The binder covered a largely hydrophobic surface of a CopY family transcriptional regulator from Acidobacteriota, formed by a helix near the N terminus, later helices and adjoining proline-rich loops. All structures and outcomes here were computed, and no affinity was measured.

Target sequence: MRAVREMPPPLELECLKALWSIGQGNVHDVRRVLAGRRDLAYTTVMTLLDRLVRKEAVSRRKVGRSFVYVPVLERDFLRRMAVRQLVDAFFEGSQEELLAYLHGGEEPGEPPVTSPSAEPRLDTALL

Starting binder: SEESEEESELSEEEYEKIERRMINLLEKFREYAKEQGIPEEFELNREFIVEYFEEIIEELASSS

This is the structural model for those sequences.
Amino acid sequence: MRAVREMPPPLELECLKALWSIGQGNVHDVRRVLAGRRDLAYTTVMTLLDRLVRKEAVSRRKVGRSFVYVPVLERDFLRRMAVRQLVDAFFEGSQEELLAYLHGGEEPGEPPVTSPSAEPRLDTALL
Amino acid sequence: SEESEEESELSEEEYEKIERRMINLLEKFREYAKEQGIPEEFELNREFIVEYFEEIIEELASSS
Repeated sequence: MRAVREMPPPLELECLKALWSIGQGNVHDVRRVLAGRRDLAYTTVMTLLDRLVRKEAVSRRKVGRSFVYVPVLERDFLRRMAVRQLVDAFFEGSQEELLAYLHGGEEPGEPPVTSPSAEPRLDTALL
Repeated sequence: SEESEEESELSEEEYEKIERRMINLLEKFREYAKEQGIPEEFELNREFIVEYFEEIIEELASSS
């Protein structure tokens, strides 16, 4: 099974968020959720949902004469991806260091010159 | 004043400190993404990072 390894593009993400908010739905349901912010054609939404199906972020089943789309990729997974980028950039890949900072620990910096673990790290040295 | 904290709520001062540090991280991440030439990646991630931060606050407020 191919897992999503990157954040979906903006319009695909909006379709996925629409599915999370309603649990599941057909193209019309997703269009209706998006209508307040985006006026997308039926075929455009169908294409975006099909891209998400090919990425295994959404599954599709036939109900009567139409398809119902069900989110497979969890919001929590994308949240962890986003947080991992933050943690990699500022805390040397350590979520414990992030939590320690939030509780009053040392300010993050690149690279921290006063920290005992101030050695450069290849994974977080993006300068 | 003696604030009784049930099992679930941080003090107002603790919430404010944590929130300031969360905001500081978001600003540092925005600057970092700009310096790396990927400011749009920050915008895609921002919503999810905020959701994660909100979960941290909720976990700190609960005993579990």

The binder engaged this surface through its second and third helices. Each round was compared with the incumbent, the best design up to that point.

## Round 1: position 33

Swapping A to M at position 33, in helix 2, was predicted to boost binding. Alanine had made no steady contact, and methionine only grazed target Q85, so the contacts explained little of the gain. M33 was carried forward.

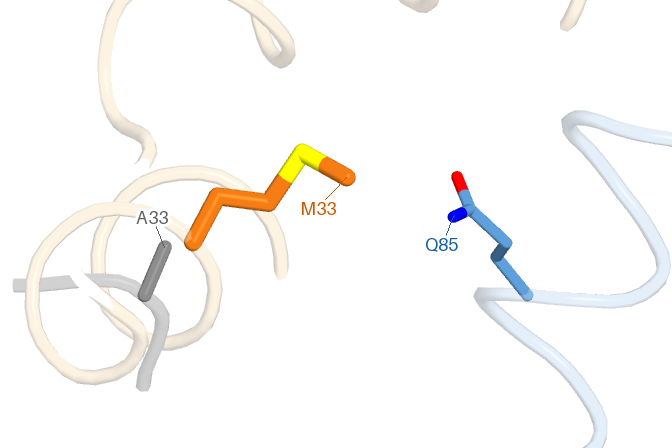
A to M at position 33 near target Q85, with the old side chain gray, the new one orange and target residues blue. In every panel, a dashed line is a polar contact in that particular model; a bond that most other predictions lack is treated as absent in the text.

## Round 2: position 25

With L to Y at position 25, predicted binding was sharply reduced. The leucine, in helix 2, had rested against target F91 and Y101, whereas the variant could not be placed reliably. A larger ring with a polar hydroxyl probably did not fit among these aromatics. L25 stayed.

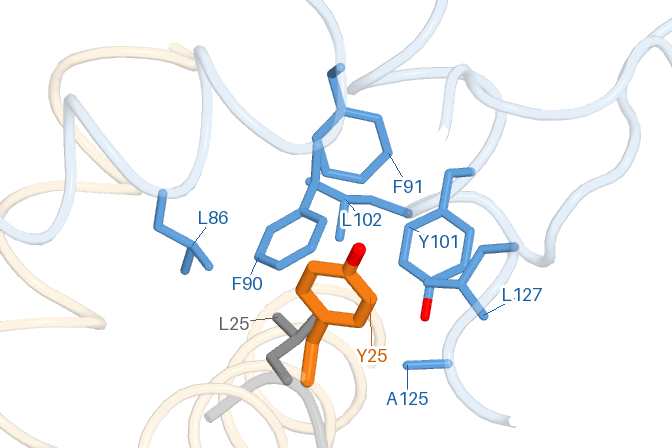
L to Y at position 25, with target L86, F90, F91 and Y101.

## Round 3: positions 25 and 32

Combining L to N at position 25 with Y to N at position 32 was predicted to be severely damaging. Binder L25 had met target F91 and Y101, and binder Y32 had covered target A89, F90 and P111. No dependable binding mode remained. Small amides plausibly suited these nonpolar patches poorly, although neither swap was isolated. Both were dropped.

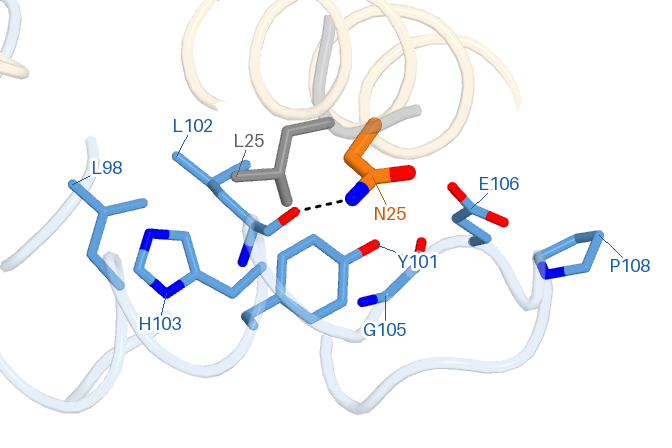
L to N at position 25, with target L98, Y101 and L102.

## Round 4: positions 18 and 52

A variant with I to Q at position 18 and Y to H at position 52 greatly underperformed in silico and was set aside. In helix 2, I18 had touched target L102. In helix 3, Y52 had lain against target R79, V83 and L98 and hydrogen bonded to Q95. The variant's placement was uncertain. Glutamine added polarity beside a leucine and histidine lacked tyrosine's reach, so either could have been responsible.

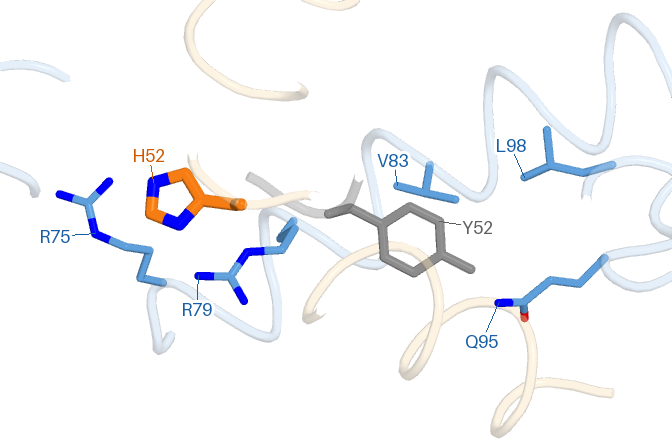
Y to H at position 52, overlaid on the earlier design's pose, with target R79, V83, Q95 and L98.

## Round 5: positions 21 and 48

Together, R to L at position 21 and F to E at position 48 were predicted to be very harmful. Binder R21 had hydrogen bonded to the backbone of target Y101 and G105, which a leucine side chain cannot do. Binder F48 had nestled among target M7, L13, W20, R75, L78 and R79, where glutamate would probably bury a charge despite the nearby arginines. No convincing complex emerged, and the pair was rejected.

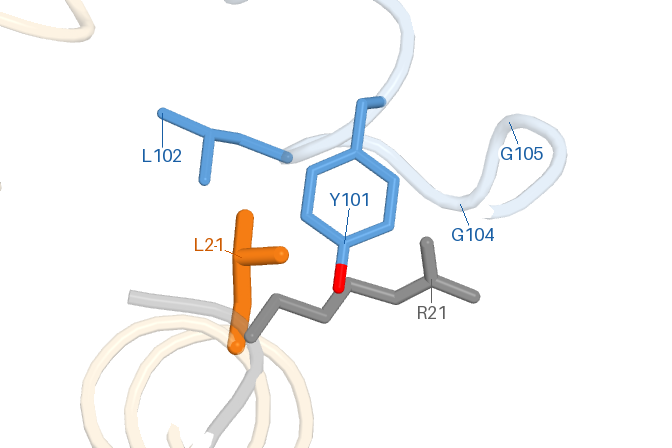
R to L at position 21, overlaid on the earlier design's pose, with target Y101, L102, G104 and G105.

## Round 6: positions 35 and 45

The pairing of E to R at position 35 and N to I at position 45 outperformed the incumbent in silico. Where glutamate had skimmed target V113, arginine leaned on it and formed a salt bridge with target E110. Isoleucine kept asparagine's contact with target A82 and added M7, suiting that nonpolar patch. Elsewhere, binder L25 reached target L98 and binder I49 reached target V83, although binder E51 lost its salt bridge to target R79. Both swaps were carried forward.

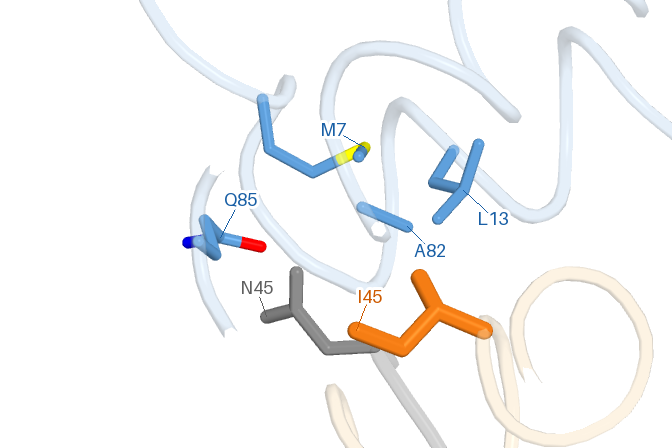
N to I at position 45, with target M7, L13, A82 and Q85.

## Round 7: position 35

After R to H at position 35, predicted binding was essentially unchanged. Histidine lost the salt bridge to target E110 and only brushed V113. That bridge therefore seemed dispensable, hinting that the previous gain owed more to I45 or to removing the glutamate. R35 stayed.

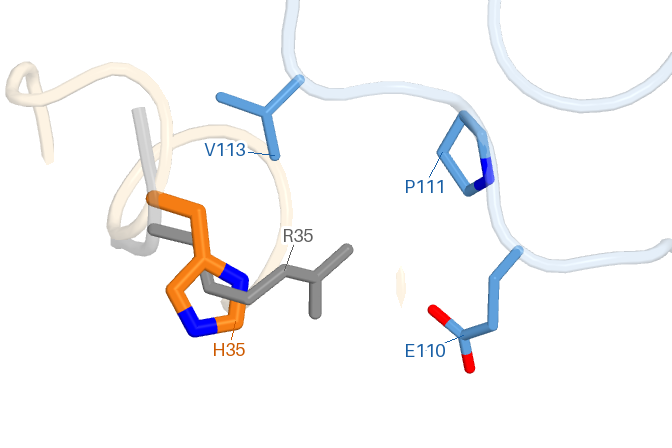
R to H at position 35, with target E110, P111 and V113.

## Round 8: positions 29 and 32

Swapping F to R at position 29 and Y to H at position 32 was predicted to diminish binding greatly. These helix 2 aromatics had together covered target Q85, L86, A89, F90 and P111, and the variant found no reliable position. A charge and a smaller polar ring probably matched this mostly nonpolar surface badly, but their effects could not be separated. Neither was kept.

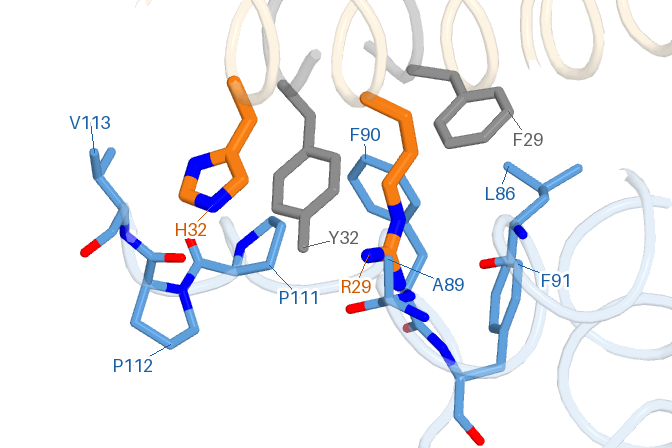
F to R at position 29 and Y to H at position 32, overlaid on the earlier design's pose, with target L86, A89, F90 and P111.

## Round 9: position 49

The swap of I to L at position 49 was predicted to be tolerated. Both isomers sat against target A82, V83 and L86, while neighboring contacts shifted in both directions. The site appeared to accept either aliphatic shape, and the incumbent kept I49.

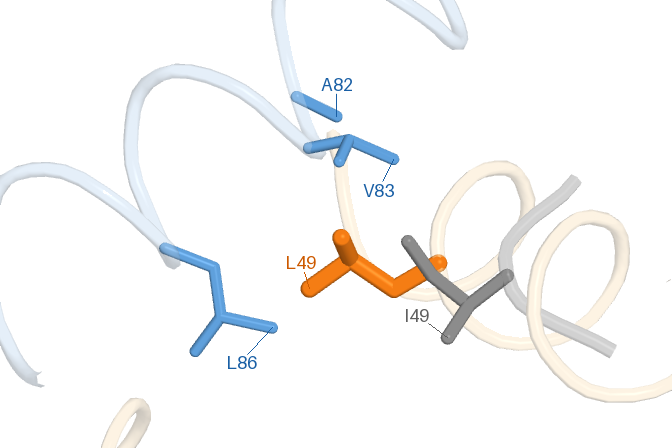
I to L at position 49, with target A82, V83 and L86.

## Round 10: positions 41 and 47

Predicted binding was improved by E to M at position 41 together with E to D at position 47, both in helix 3. Methionine gave up a hydrogen bond to target Q85 but extended the contact with target M7 to P9 and P10. The shorter aspartate lost glutamate's salt bridges to target K17 and R75, while binder R35 gained a hydrogen bond to the backbone of target P111. Nonpolar coverage of the prolines was a plausible, though unisolated, cause. Both swaps entered the incumbent.

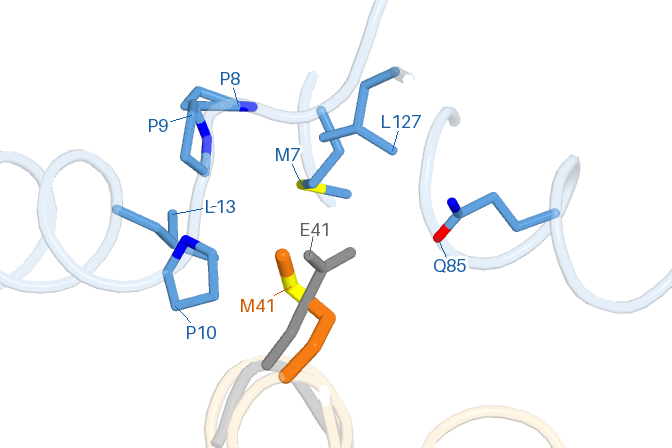
E to M at position 41, with target M7, P9, P10 and Q85.

## Round 11: positions 25 and 28

Introducing L to I at position 25 and K to M at position 28 was predicted to be harmless. Isoleucine retained target L86, F91 and Y101 but lost F90 and L98. Methionine kept lysine's contacts with target F90 and P108, without the salt bridge to E107. Set beside the tyrosine and asparagine variants, this suggested that position 25 needed a medium-sized aliphatic residue. The incumbent stood.

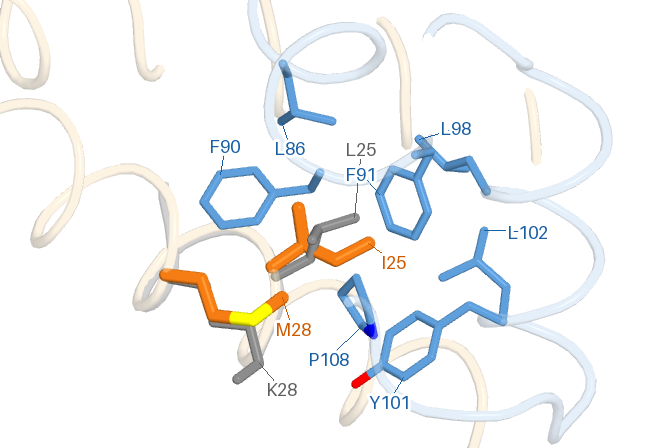
L to I at position 25 and K to M at position 28, with target L86, F90, F91, Y101 and P108.

## Round 12: positions 28 and 36

With K to M at position 28 and Q to K at position 36, the design roughly matched the incumbent in silico. Methionine again lay along target F90 and P108, touching E107 without pairing charges. At position 36, hydrogen bonds to target T114 gave way to contact with V113. These polar links to the target's tail seemed to add little. Neither swap was adopted.

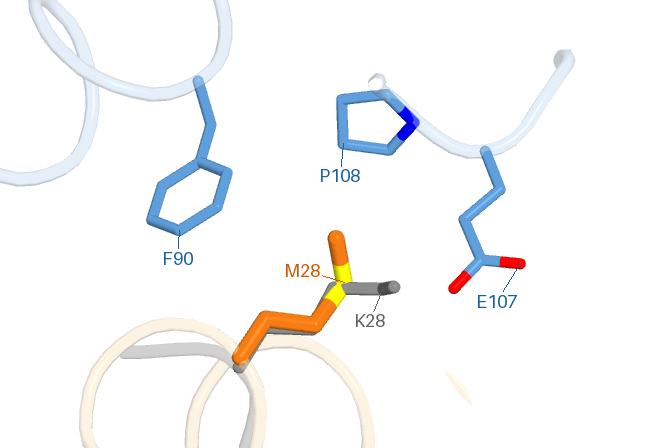
K to M at position 28, with target F90, E107 and P108.

## Round 13: position 44

The swap of L to I at position 44, in helix 3, was predicted to be highly damaging. Isoleucine still met target P10 and L13 but lost E14 and the hydrogen bond from its own backbone to target K17. Binder Y32 also lost target F90, and binder I45 lost target M7, despite some new contacts elsewhere. Branching close to the backbone may have shifted how the binder sat. L44 stayed.

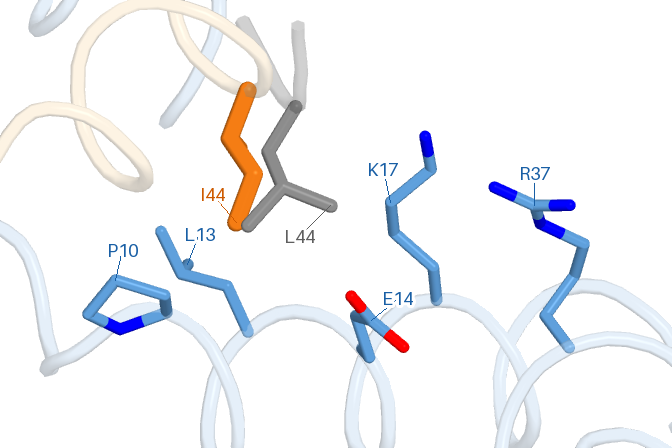
L to I at position 44, with target P10, L13, E14 and K17.

## Round 14: positions 24 and 51

A design carrying N to F at position 24 and E to D at position 51 underperformed in silico. Phenylalanine touched target E107 but could not reproduce asparagine's hydrogen bonds to it and to Y101. Nearby, binder R21 traded its backbone partners, target Y101 and G105, for L102. Because aspartate preserved the salt bridge to target R75, the disturbed network around position 24 was the likelier cause. Both swaps were discarded.

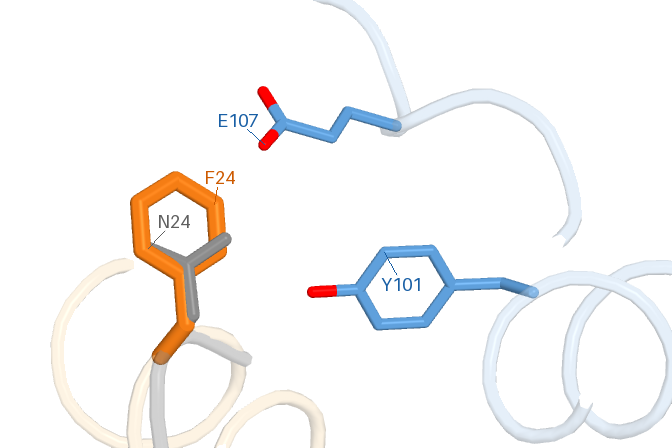
N to F at position 24, with target Y101 and E107.

## Round 15: positions 44 and 55

Swapping L to S at position 44 and E to W at position 55 left predicted binding about the same. Serine lost target L13 and E14 but kept P10 and the backbone hydrogen bond to K17. Tryptophan gave up the salt bridge to target R79 and found no stable partner, while binder D47 paired with target K17. Isoleucine's earlier penalty thus probably reflected its shape more than lost side-chain contact. The incumbent remained.

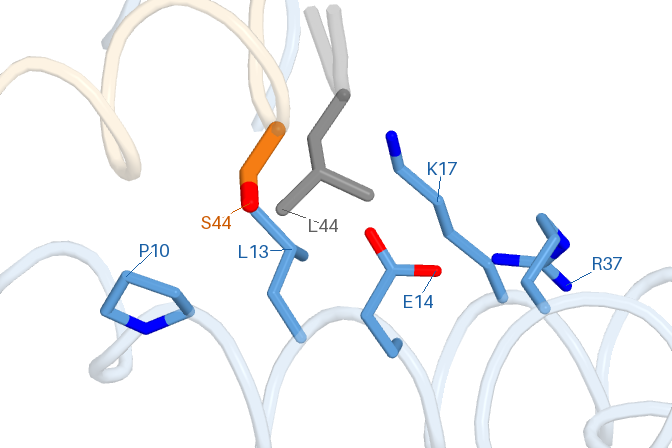
L to S at position 44, with target P10, L13, E14 and K17.

## Round 16: positions 33 and 49

Jointly, M to N at position 33 and I to F at position 49 were predicted to diminish binding. Asparagine lost the faint touch on target Q85. Phenylalanine kept target A82, V83 and L86, but binder L25 lost target Y101. Either the ring's bulk or removal of the previously helpful methionine could have been responsible, and neither swap was kept.

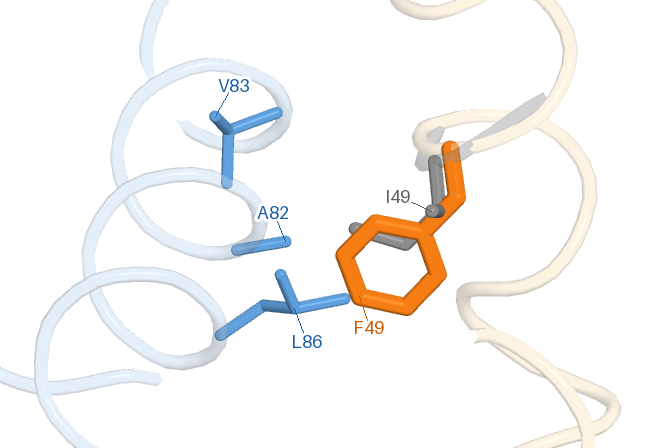
I to F at position 49, with target A82, V83 and L86.

## The resulting design

The best design came from round 10 and carried M33, R35, M41, I45 and D47. It far outperformed the starting binder in silico, with a confidently predicted interface.

Final binder: SEESEEESELSEEEYEKIERRMINLLEKFREYMKRQGIPEMFELIRDFIVEYFEEIIEELASSS

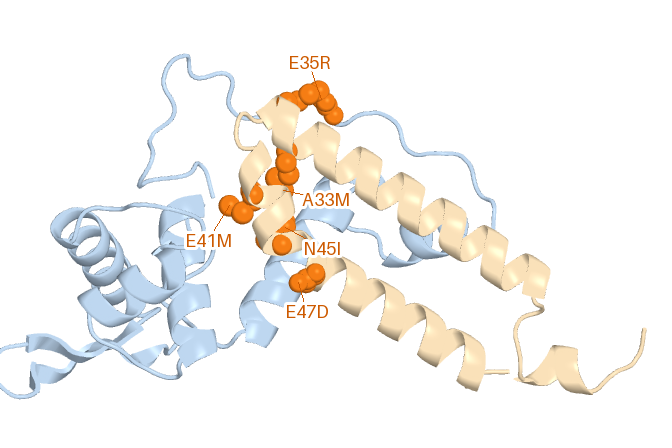
The whole final complex, with the target pale blue, the binder pale orange and side chains that differ from the start as orange spheres.

## What the target wants

The predictions favored a broad nonpolar face. In binder helix 2, this meant leucine or isoleucine at position 25 and aromatics at 29 and 32, covering target L86, A89, F90 and F91. In helix 3, it meant F48 near target W20 and L78, isoleucine or leucine at 49, Y52 reaching target Q95, and hydrophobic residues at 41 and 45 against target M7. The predictions also favored M33, for unclear reasons, and hydrogen bonding from R21 and N24 around target Y101. Much of this evidence came from paired swaps.

Salt bridges from binder positions 28, 35, 47 and 55 appeared expendable. The predictions argued against polar or charged replacements within the nonpolar face, tyrosine at 25, isoleucine at 44 and, less certainly, phenylalanine at 24 or 49.